# Side-chain changes in a nanobody directed at a thioredoxin family protein

The target was a thioredoxin family protein from Flavobacteriaceae.

Target sequence: MTPKIIQTEEEYKEVIENNDSVLIYFGTQSCGVSESMEEKVYGLIEEKFPKIKFFYVNINFSPKITATYNAFSEPTVLVYFSGKEYVRKSRHFGLFELENAIERIYNIFY

Starting nanobody, numbered sequentially along the chain: QVQLVESGGGLVQVGGSLRLSCVVSGSVDGFYKMGWYRQAPGKRREMVADIGYRGSTNYAGSVKGRFTISRDNAKKTSYLQMNNVKPEDTGVYYCRLRNLSEYWGQGTQVTVSS

Computed backbone of the complex, before any changes:
Amino acid sequence: MTPKIIQTEEEYKEVIENNDSVLIYFGTQSCGVSESMEEKVYGLIEEKFPKIKFFYVNINFSPKITATYNAFSEPTVLVYFSGKEYVRKSRHFGLFELENAIERIYNIFY
Amino acid sequence: QVQLVESGGGLVQVGGSLRLSCVVSGSVDGFYKMGWYRQAPGKRREMVADIGYRGSTNYAGSVKGRFTISRDNAKKTSYLQMNNVKPEDTGVYYCRLRNLSEYWGQGTQVTVSS
């Protein structure tokens, strides 16, 4: 599955305001890399948190977004509920750690 | 500091209806899920219904189709509409609020008489 890509700050704001819950993955996407953290996070969302919309930001192509949301470390995952950031994981996080953080809020929100 | 106050319990005849309310007092940060649990004498406390902050609902199989949970976030209140009540619905009904913490009301007695 190919995630939707956010390129501008205006798009970013629209995405988090127009969706009840959103995950934004910040990375430097590489073609042909299997079992990447991005693919694992996308799979987690699809399987366990299907109400969360998944979006991607390329750190190299969107430096204004990266700076505005303090997402300089690859990877950075931000999760929003009702337009507010509730989960932030950067660099060295496990998939299980991310799952637990999301699940806590997801089960309250939904 | 957070307190839950249930009301609306009492005696109701089989097949009748009753509406429980739970008002949240105090400051509650962020989102919270509200729910109703019940306990009959000699039994474990069981989930009856819960409702997420955005209105997603879940019901125990034994009450599905008869009970309706709702909430009013502006009033910080949850409601449990109990229709077509049965003797097995008798028990103490507890309001639950969950966020990062867990809060319970003191309970309100519902007694279904034949």

Nothing was tested at the bench: all structures and effects on binding were predicted by a model.

## The CDR1 and CDR2 loops

The first candidate carried histidine in place of Ser56, in the nanobody's CDR2. The starting design had no reliable pose, so no contacts could be assigned to the serine. With histidine in place, predicted binding stayed about level. The pose remained uncertain, and the parent sequence was kept.

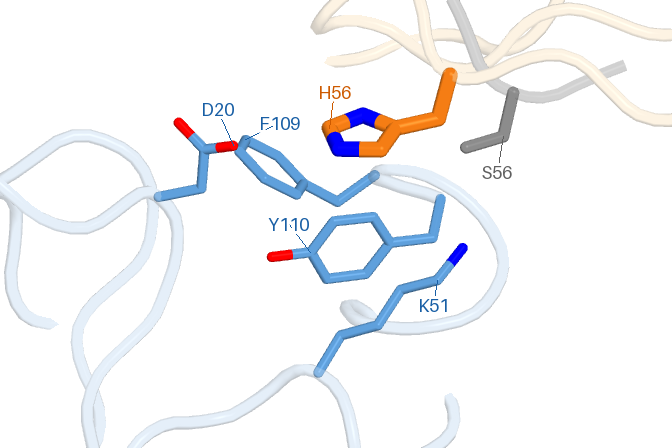
Histidine (orange) in place of Ser56 (gray), with target residues Asp20, Lys51, Phe109 and Tyr110 in blue. The close-ups each come from a single predicted structure, whose polar contacts are dashed; the text counts only contacts that most of the models share.

The next mutation put arginine in place of Lys33 in CDR1, another residue without known partners. The computed verdict on binding was essentially unchanged from the parent sequence. Exchanging one positive side chain for another did not settle the pose, and the lysine stayed.

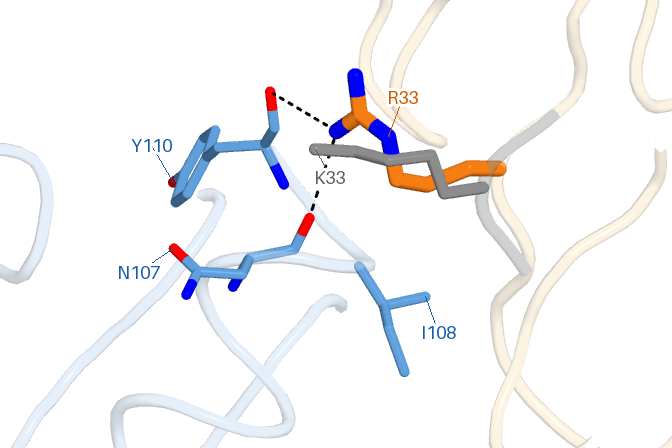
Arginine in place of Lys33, with target Asn107, Ile108 and Tyr110.

Glutamine was then tried in place of Phe31, whose contacts in CDR1 were likewise undefined. In this variant, the predicted hold on the target was weaker, and the mutation was dropped. Losing a hydrophobic side chain may have mattered, although no dependable pose was available to show it.

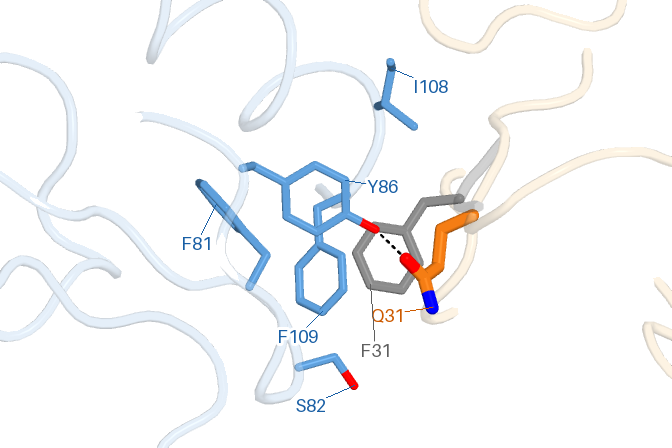
Glutamine in place of Phe31, with target Phe81, Tyr86, Ile108 and Phe109.

Another candidate had leucine in place of the same Phe31. Modelled binding held roughly steady against the parent sequence, which was retained. The pose was still unresolved, but the contrast with glutamine suggested that greasy character mattered more here than an aromatic ring.

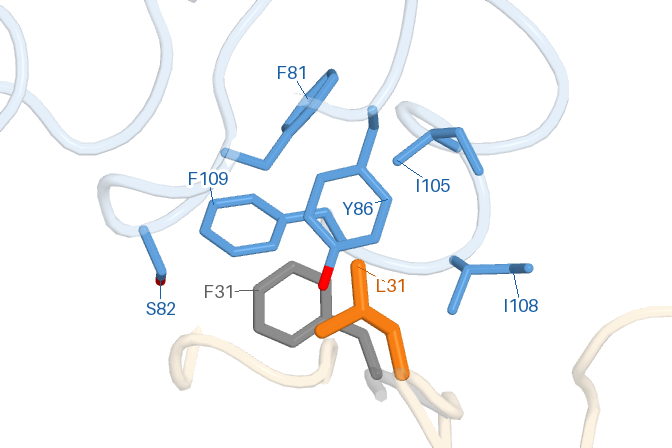
Leucine in place of Phe31, with target Phe81, Tyr86, Ile105 and Phe109.

Serine in place of Gly52 added a side chain at a CDR2 position with no established contacts. Were it adopted, the model predicted, the target would be held more tightly, and this candidate became the parent sequence. A defined pose emerged, with Ser52 resting against the target's last residue, Tyr110, and hydrogen bonding to its backbone. The small hydroxyl group probably supplied an anchor, and serine may also have made the loop less flexible.

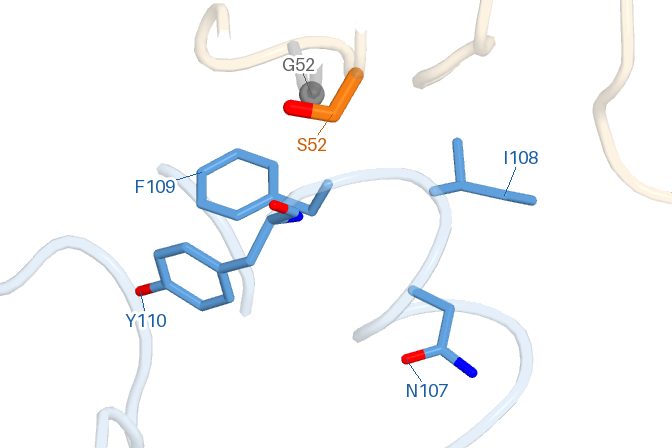
Serine in place of Gly52, with target Asn107, Ile108, Phe109 and Tyr110.

## The target's terminal helix and neighboring strand

The next candidate combined valine in place of Tyr32, histidine in place of Lys33, serine in place of Asn99 and asparagine in place of Leu100. The original residues only grazed the target's terminal helix: Tyr32 and Asn99 at Ile108, Lys33 at Asn107 and Ile108, and Leu100 at Arg104 and Ile105. With these mutations in place, predicted binding fell, and they were discarded. The pose became uncertain again, which the loss of such light contacts did not readily explain.

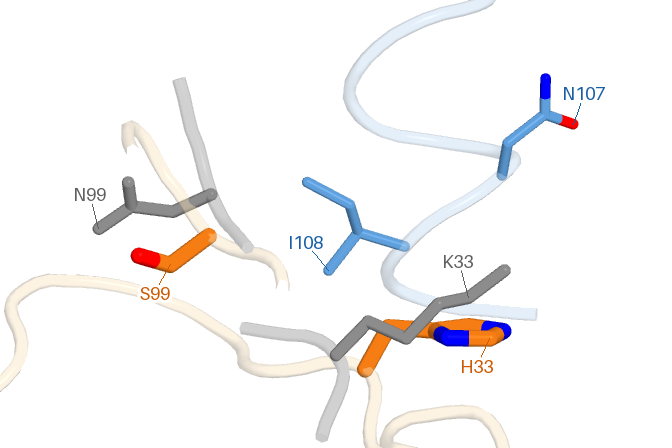
Histidine in place of Lys33 and serine in place of Asn99, with target Asn107 and Ile108.

Asparagine in place of Phe31, methionine in place of Arg54 and phenylalanine in place of Leu100 followed. Phe31 had packed against target Phe81, Ser82, Tyr86 and Phe109, while Leu100 had skimmed the helix. Arg54 had formed a salt bridge with target Asp20 and met Phe109 through packing and a backbone hydrogen bond. Binding was computed to be greatly weakened relative to the parent sequence, which stood. No reliable pose survived. A polar amide in a largely aromatic patch was a plausible cause, echoing the glutamine result, but the mutations were not separated.

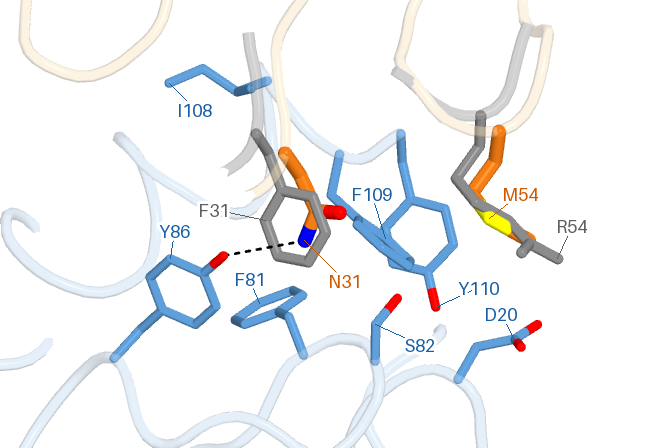
Asparagine in place of Phe31 and methionine in place of Arg54, with target Asp20, Phe81, Tyr86 and Phe109.

A further candidate had proline in place of Gly30, isoleucine in place of Ser52, threonine in place of Ser56 and proline in place of Asn99. Both serines had hydrogen bonded to the backbone of target Tyr110, whereas Gly30 and Asn99 had brushed target Tyr86 and Ile108, respectively. The variant's modelled grip was much weaker, and it was set aside. It could not be placed with confidence. Isoleucine lacked the hydroxyl of Ser52, and the prolines may have distorted their loops.

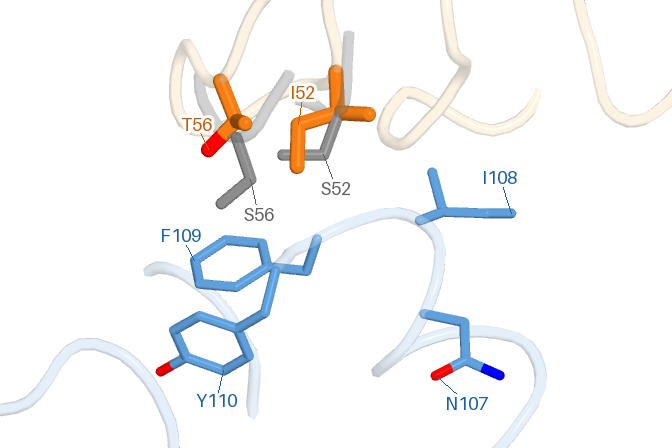
Isoleucine in place of Ser52 and threonine in place of Ser56, with target Ile108, Phe109 and Tyr110.

Serine in place of Gly30, tryptophan in place of Phe31, phenylalanine in place of Tyr53 and asparagine in place of Leu100 came next. Tyr53 had packed against target Phe109 and made a backbone hydrogen bond with Ile108. Phe31 had occupied the aromatic patch, with Gly30 and Leu100 at the margins. Predicted binding deteriorated sharply, and the parent sequence was kept. The pose was again lost. Tryptophan may have been too bulky, though any of the other mutations could have contributed.

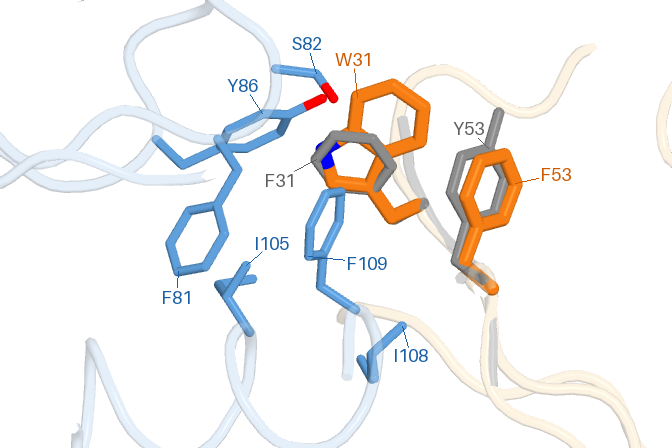
Tryptophan in place of Phe31 and phenylalanine in place of Tyr53, with target Phe81, Tyr86, Ile108 and Phe109.

The following candidate carried valine in place of Phe31, tyrosine in place of Ser56, leucine in place of Arg98 and tyrosine in place of Asn99. Phe31 had lain in the aromatic patch, Ser56 had bonded to the backbone of target Tyr110, and the CDR3 residues Arg98 and Asn99 had scarcely reached Ile108. With this set adopted, the target was expected to be held far more tightly, and it became the parent sequence.

Val31 packed against target Tyr86, Ile108 and Phe109, with a backbone hydrogen bond to Tyr86. Tyr56 lay against target Lys51 and Tyr110, Leu98 covered Ile108, and Tyr99 made a backbone hydrogen bond to Arg104. The nanobody's unchanged Asp29 also gained a salt bridge with target Lys84. Better burial of hydrophobic surface probably helped, but no single mutation could be credited.

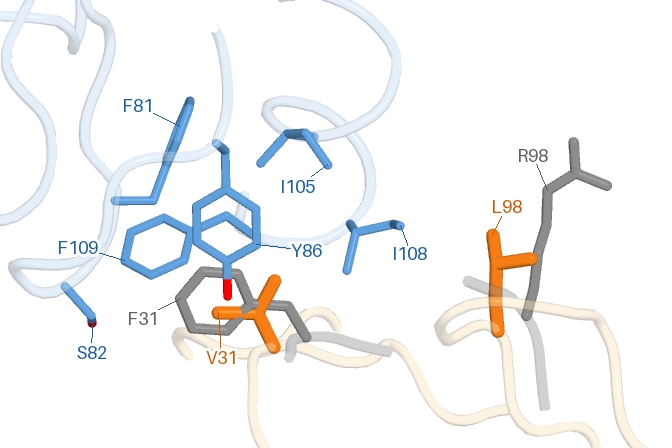
Valine in place of Phe31 and leucine in place of Arg98, with target Tyr86, Ile105, Ile108 and Phe109.

## Charged residues and loops around the helix

Tyrosine in place of Asp29 altered the CDR1 partner of target Lys84. With this mutation in place, predicted binding fell steeply, and the aspartate was kept. Tyr29 made only glancing contact with the lysine, and a new backbone hydrogen bond from nanobody Leu100 to target Arg104 did not compensate. The negative charge was probably what this site needed.

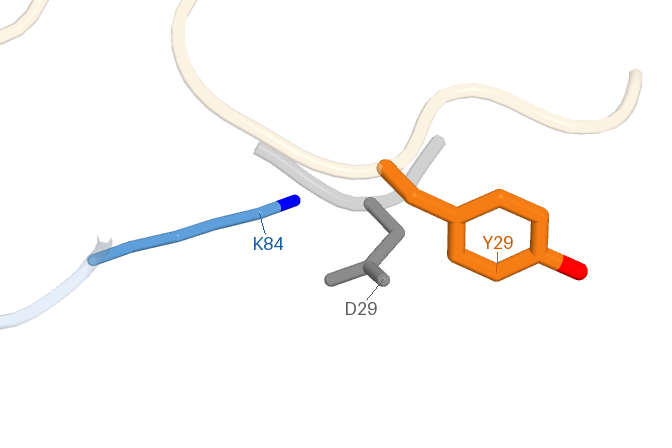
Tyrosine in place of Asp29, with target Lys84.

The next candidate had isoleucine in place of Val28, phenylalanine in place of Val31 and phenylalanine in place of Arg54. Val28 had no lasting target contact, and Val31 had touched Tyr86, Ile108 and Phe109. Arg54 had paired with target Asp20 and packed against Phe109 and Tyr110. The prediction was of binding much weakened relative to the parent sequence, which was retained.

Ile28 stayed clear of the target, and Phe31 packed only on Tyr86 and Phe109. Phe54 gave up the salt bridge but lay against target Asp20, Ser82, Phe109 and Tyr110. Ser52 gained packing on Phe109 while losing its bond to Tyr110, and Asp29 lost its salt bridge with Lys84. A displaced CDR1 was one possible explanation.

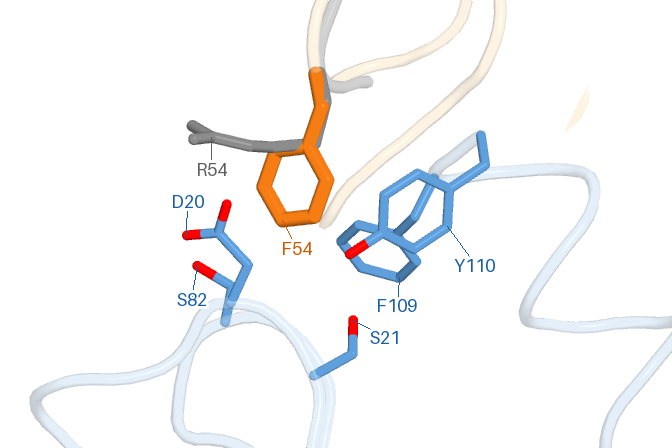
Phenylalanine in place of Arg54, with target Asp20, Ser82, Phe109 and Tyr110.

Phenylalanine in place of Arg54 was tried again, now with threonine in place of Gly30 and glycine in place of Tyr32. The latter two residues had only brushed target Tyr86 and Ile108, respectively. In this variant the predicted hold was stronger, and it became the parent sequence.

Thr30 hydrogen bonded to target Lys84, and Gly32 remained marginal. Phe54 packed as in the preceding candidate and kept the backbone bond to Phe109. Nanobody Tyr53 gained packing and a hydrogen bond with target Ser82, and Ser52 packed on Phe109, although Val31 let go of Tyr86 and Ile108. The salt bridge to Asp20 thus appeared dispensable, and the preceding decline more likely involved Ile28 or Phe31.

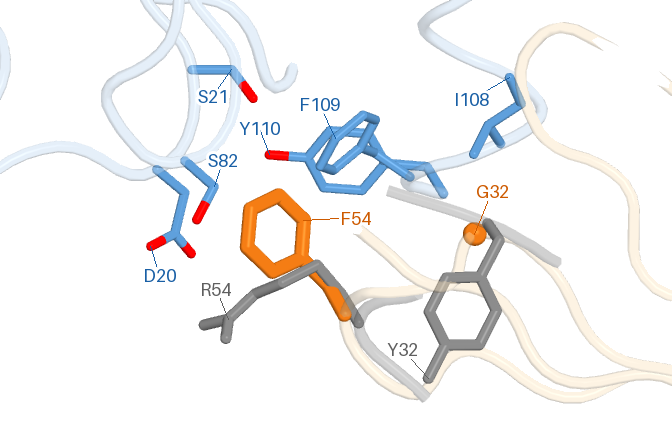
Phenylalanine in place of Arg54 and glycine in place of Tyr32, with target Asp20, Ser82, Ile108 and Phe109.

Methionine in place of Ser52, threonine in place of Tyr53 and glutamate in place of Phe54 then recast CDR2. All three original residues had packed on target Phe109 and hydrogen bonded to the backbone of Ile108 or Phe109. Modelled binding deteriorated greatly against the parent sequence, which stood. No trustworthy pose remained. Removing two rings, enlarging the serine and bringing a negative charge near target Asp20 could each have contributed.

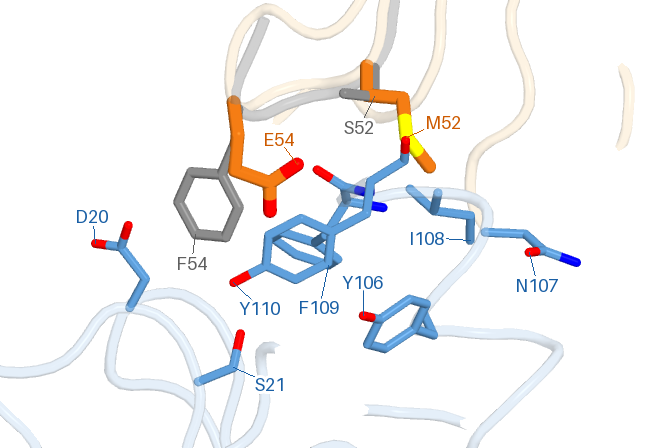
Glutamate in place of Phe54 and methionine in place of Ser52, laid onto the parent's pose, with target Asp20, Ile108, Phe109 and Tyr110.

Arginine in place of Tyr56 changed a residue that had hydrogen bonded to target Lys51 and packed against Lys51 and Tyr110. Were it adopted, the target was predicted to be held far more weakly, so the tyrosine stayed. Arg56 retained only the Tyr110 contact, and nanobody Ser52 lost its packing on Phe109. A positive side chain was probably a poor neighbor for the lysine.

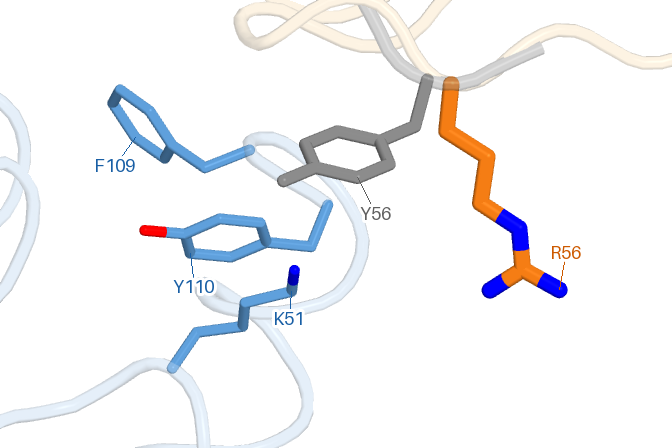
Arginine in place of Tyr56, with target Lys51, Phe109 and Tyr110.

Another candidate combined alanine in place of Asp29, methionine in place of Leu98 and arginine in place of Leu100. Asp29 had paired with target Lys84, Leu98 had covered Ile108, and Leu100 had grazed Arg104, Ile105 and Ile108. With these mutations in place, predicted binding dropped severely, and they were rejected. The pose became unreliable. Removal of the aspartate's charge fitted the earlier tyrosine result, and Arg100 may also have been repelled by target Arg104.

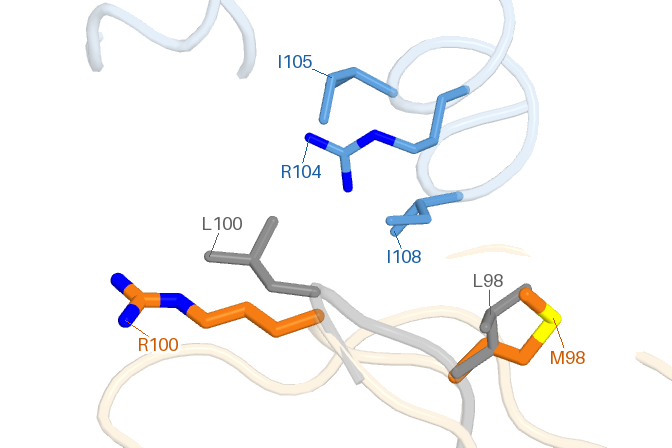
Arginine in place of Leu100 and methionine in place of Leu98, with target Arg104, Ile105 and Ile108.

## The interface as a whole

The best design carried Thr30, Val31, Gly32, Ser52, Phe54, Tyr56, Leu98 and Tyr99. It was predicted to bind far better than the starting nanobody, through a confidently modelled interface.

Final sequence: QVQLVESGGGLVQVGGSLRLSCVVSGSVDTVGKMGWYRQAPGKRREMVADISYFGYTNYAGSVKGRFTISRDNAKKTSYLQMNNVKPEDTGVYYCRLLYLSEYWGQGTQVTVSS

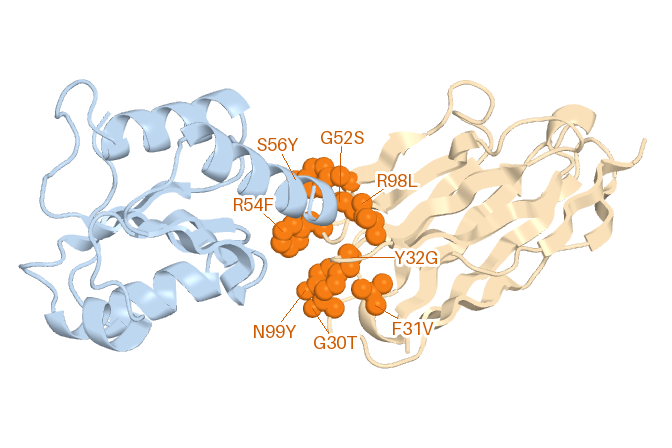
The final complex, with the target pale blue, the nanobody pale orange and the side chains that differ from the start as orange spheres.

The predictions favored a binder that enclosed the target's terminal Ile108, Phe109 and Tyr110. In CDR2, this meant a small hydroxyl side chain at 52 and aromatic rings at 53 and 54, with hydrogen bonds to the target backbone, and a tyrosine at 56 reaching target Lys51. In CDR1, target Lys84 was best met by an acidic residue at 29, accompanied by threonine at 30. Target Ile108 was covered by nanobody Leu98, Tyr99 and Lys33, the tyrosine also bonding to Tyr86 and the lysine to the backbone of Asn107.

The predictions most directly disfavored tyrosine for the aspartate at 29, arginine at 56 and glutamine at 31. Less certainly, because the evidence came from combined mutations, they argued against bulk at 31 or 52, prolines at 30 and 99, a negative charge facing target Asp20 and a positive one beside target Arg104.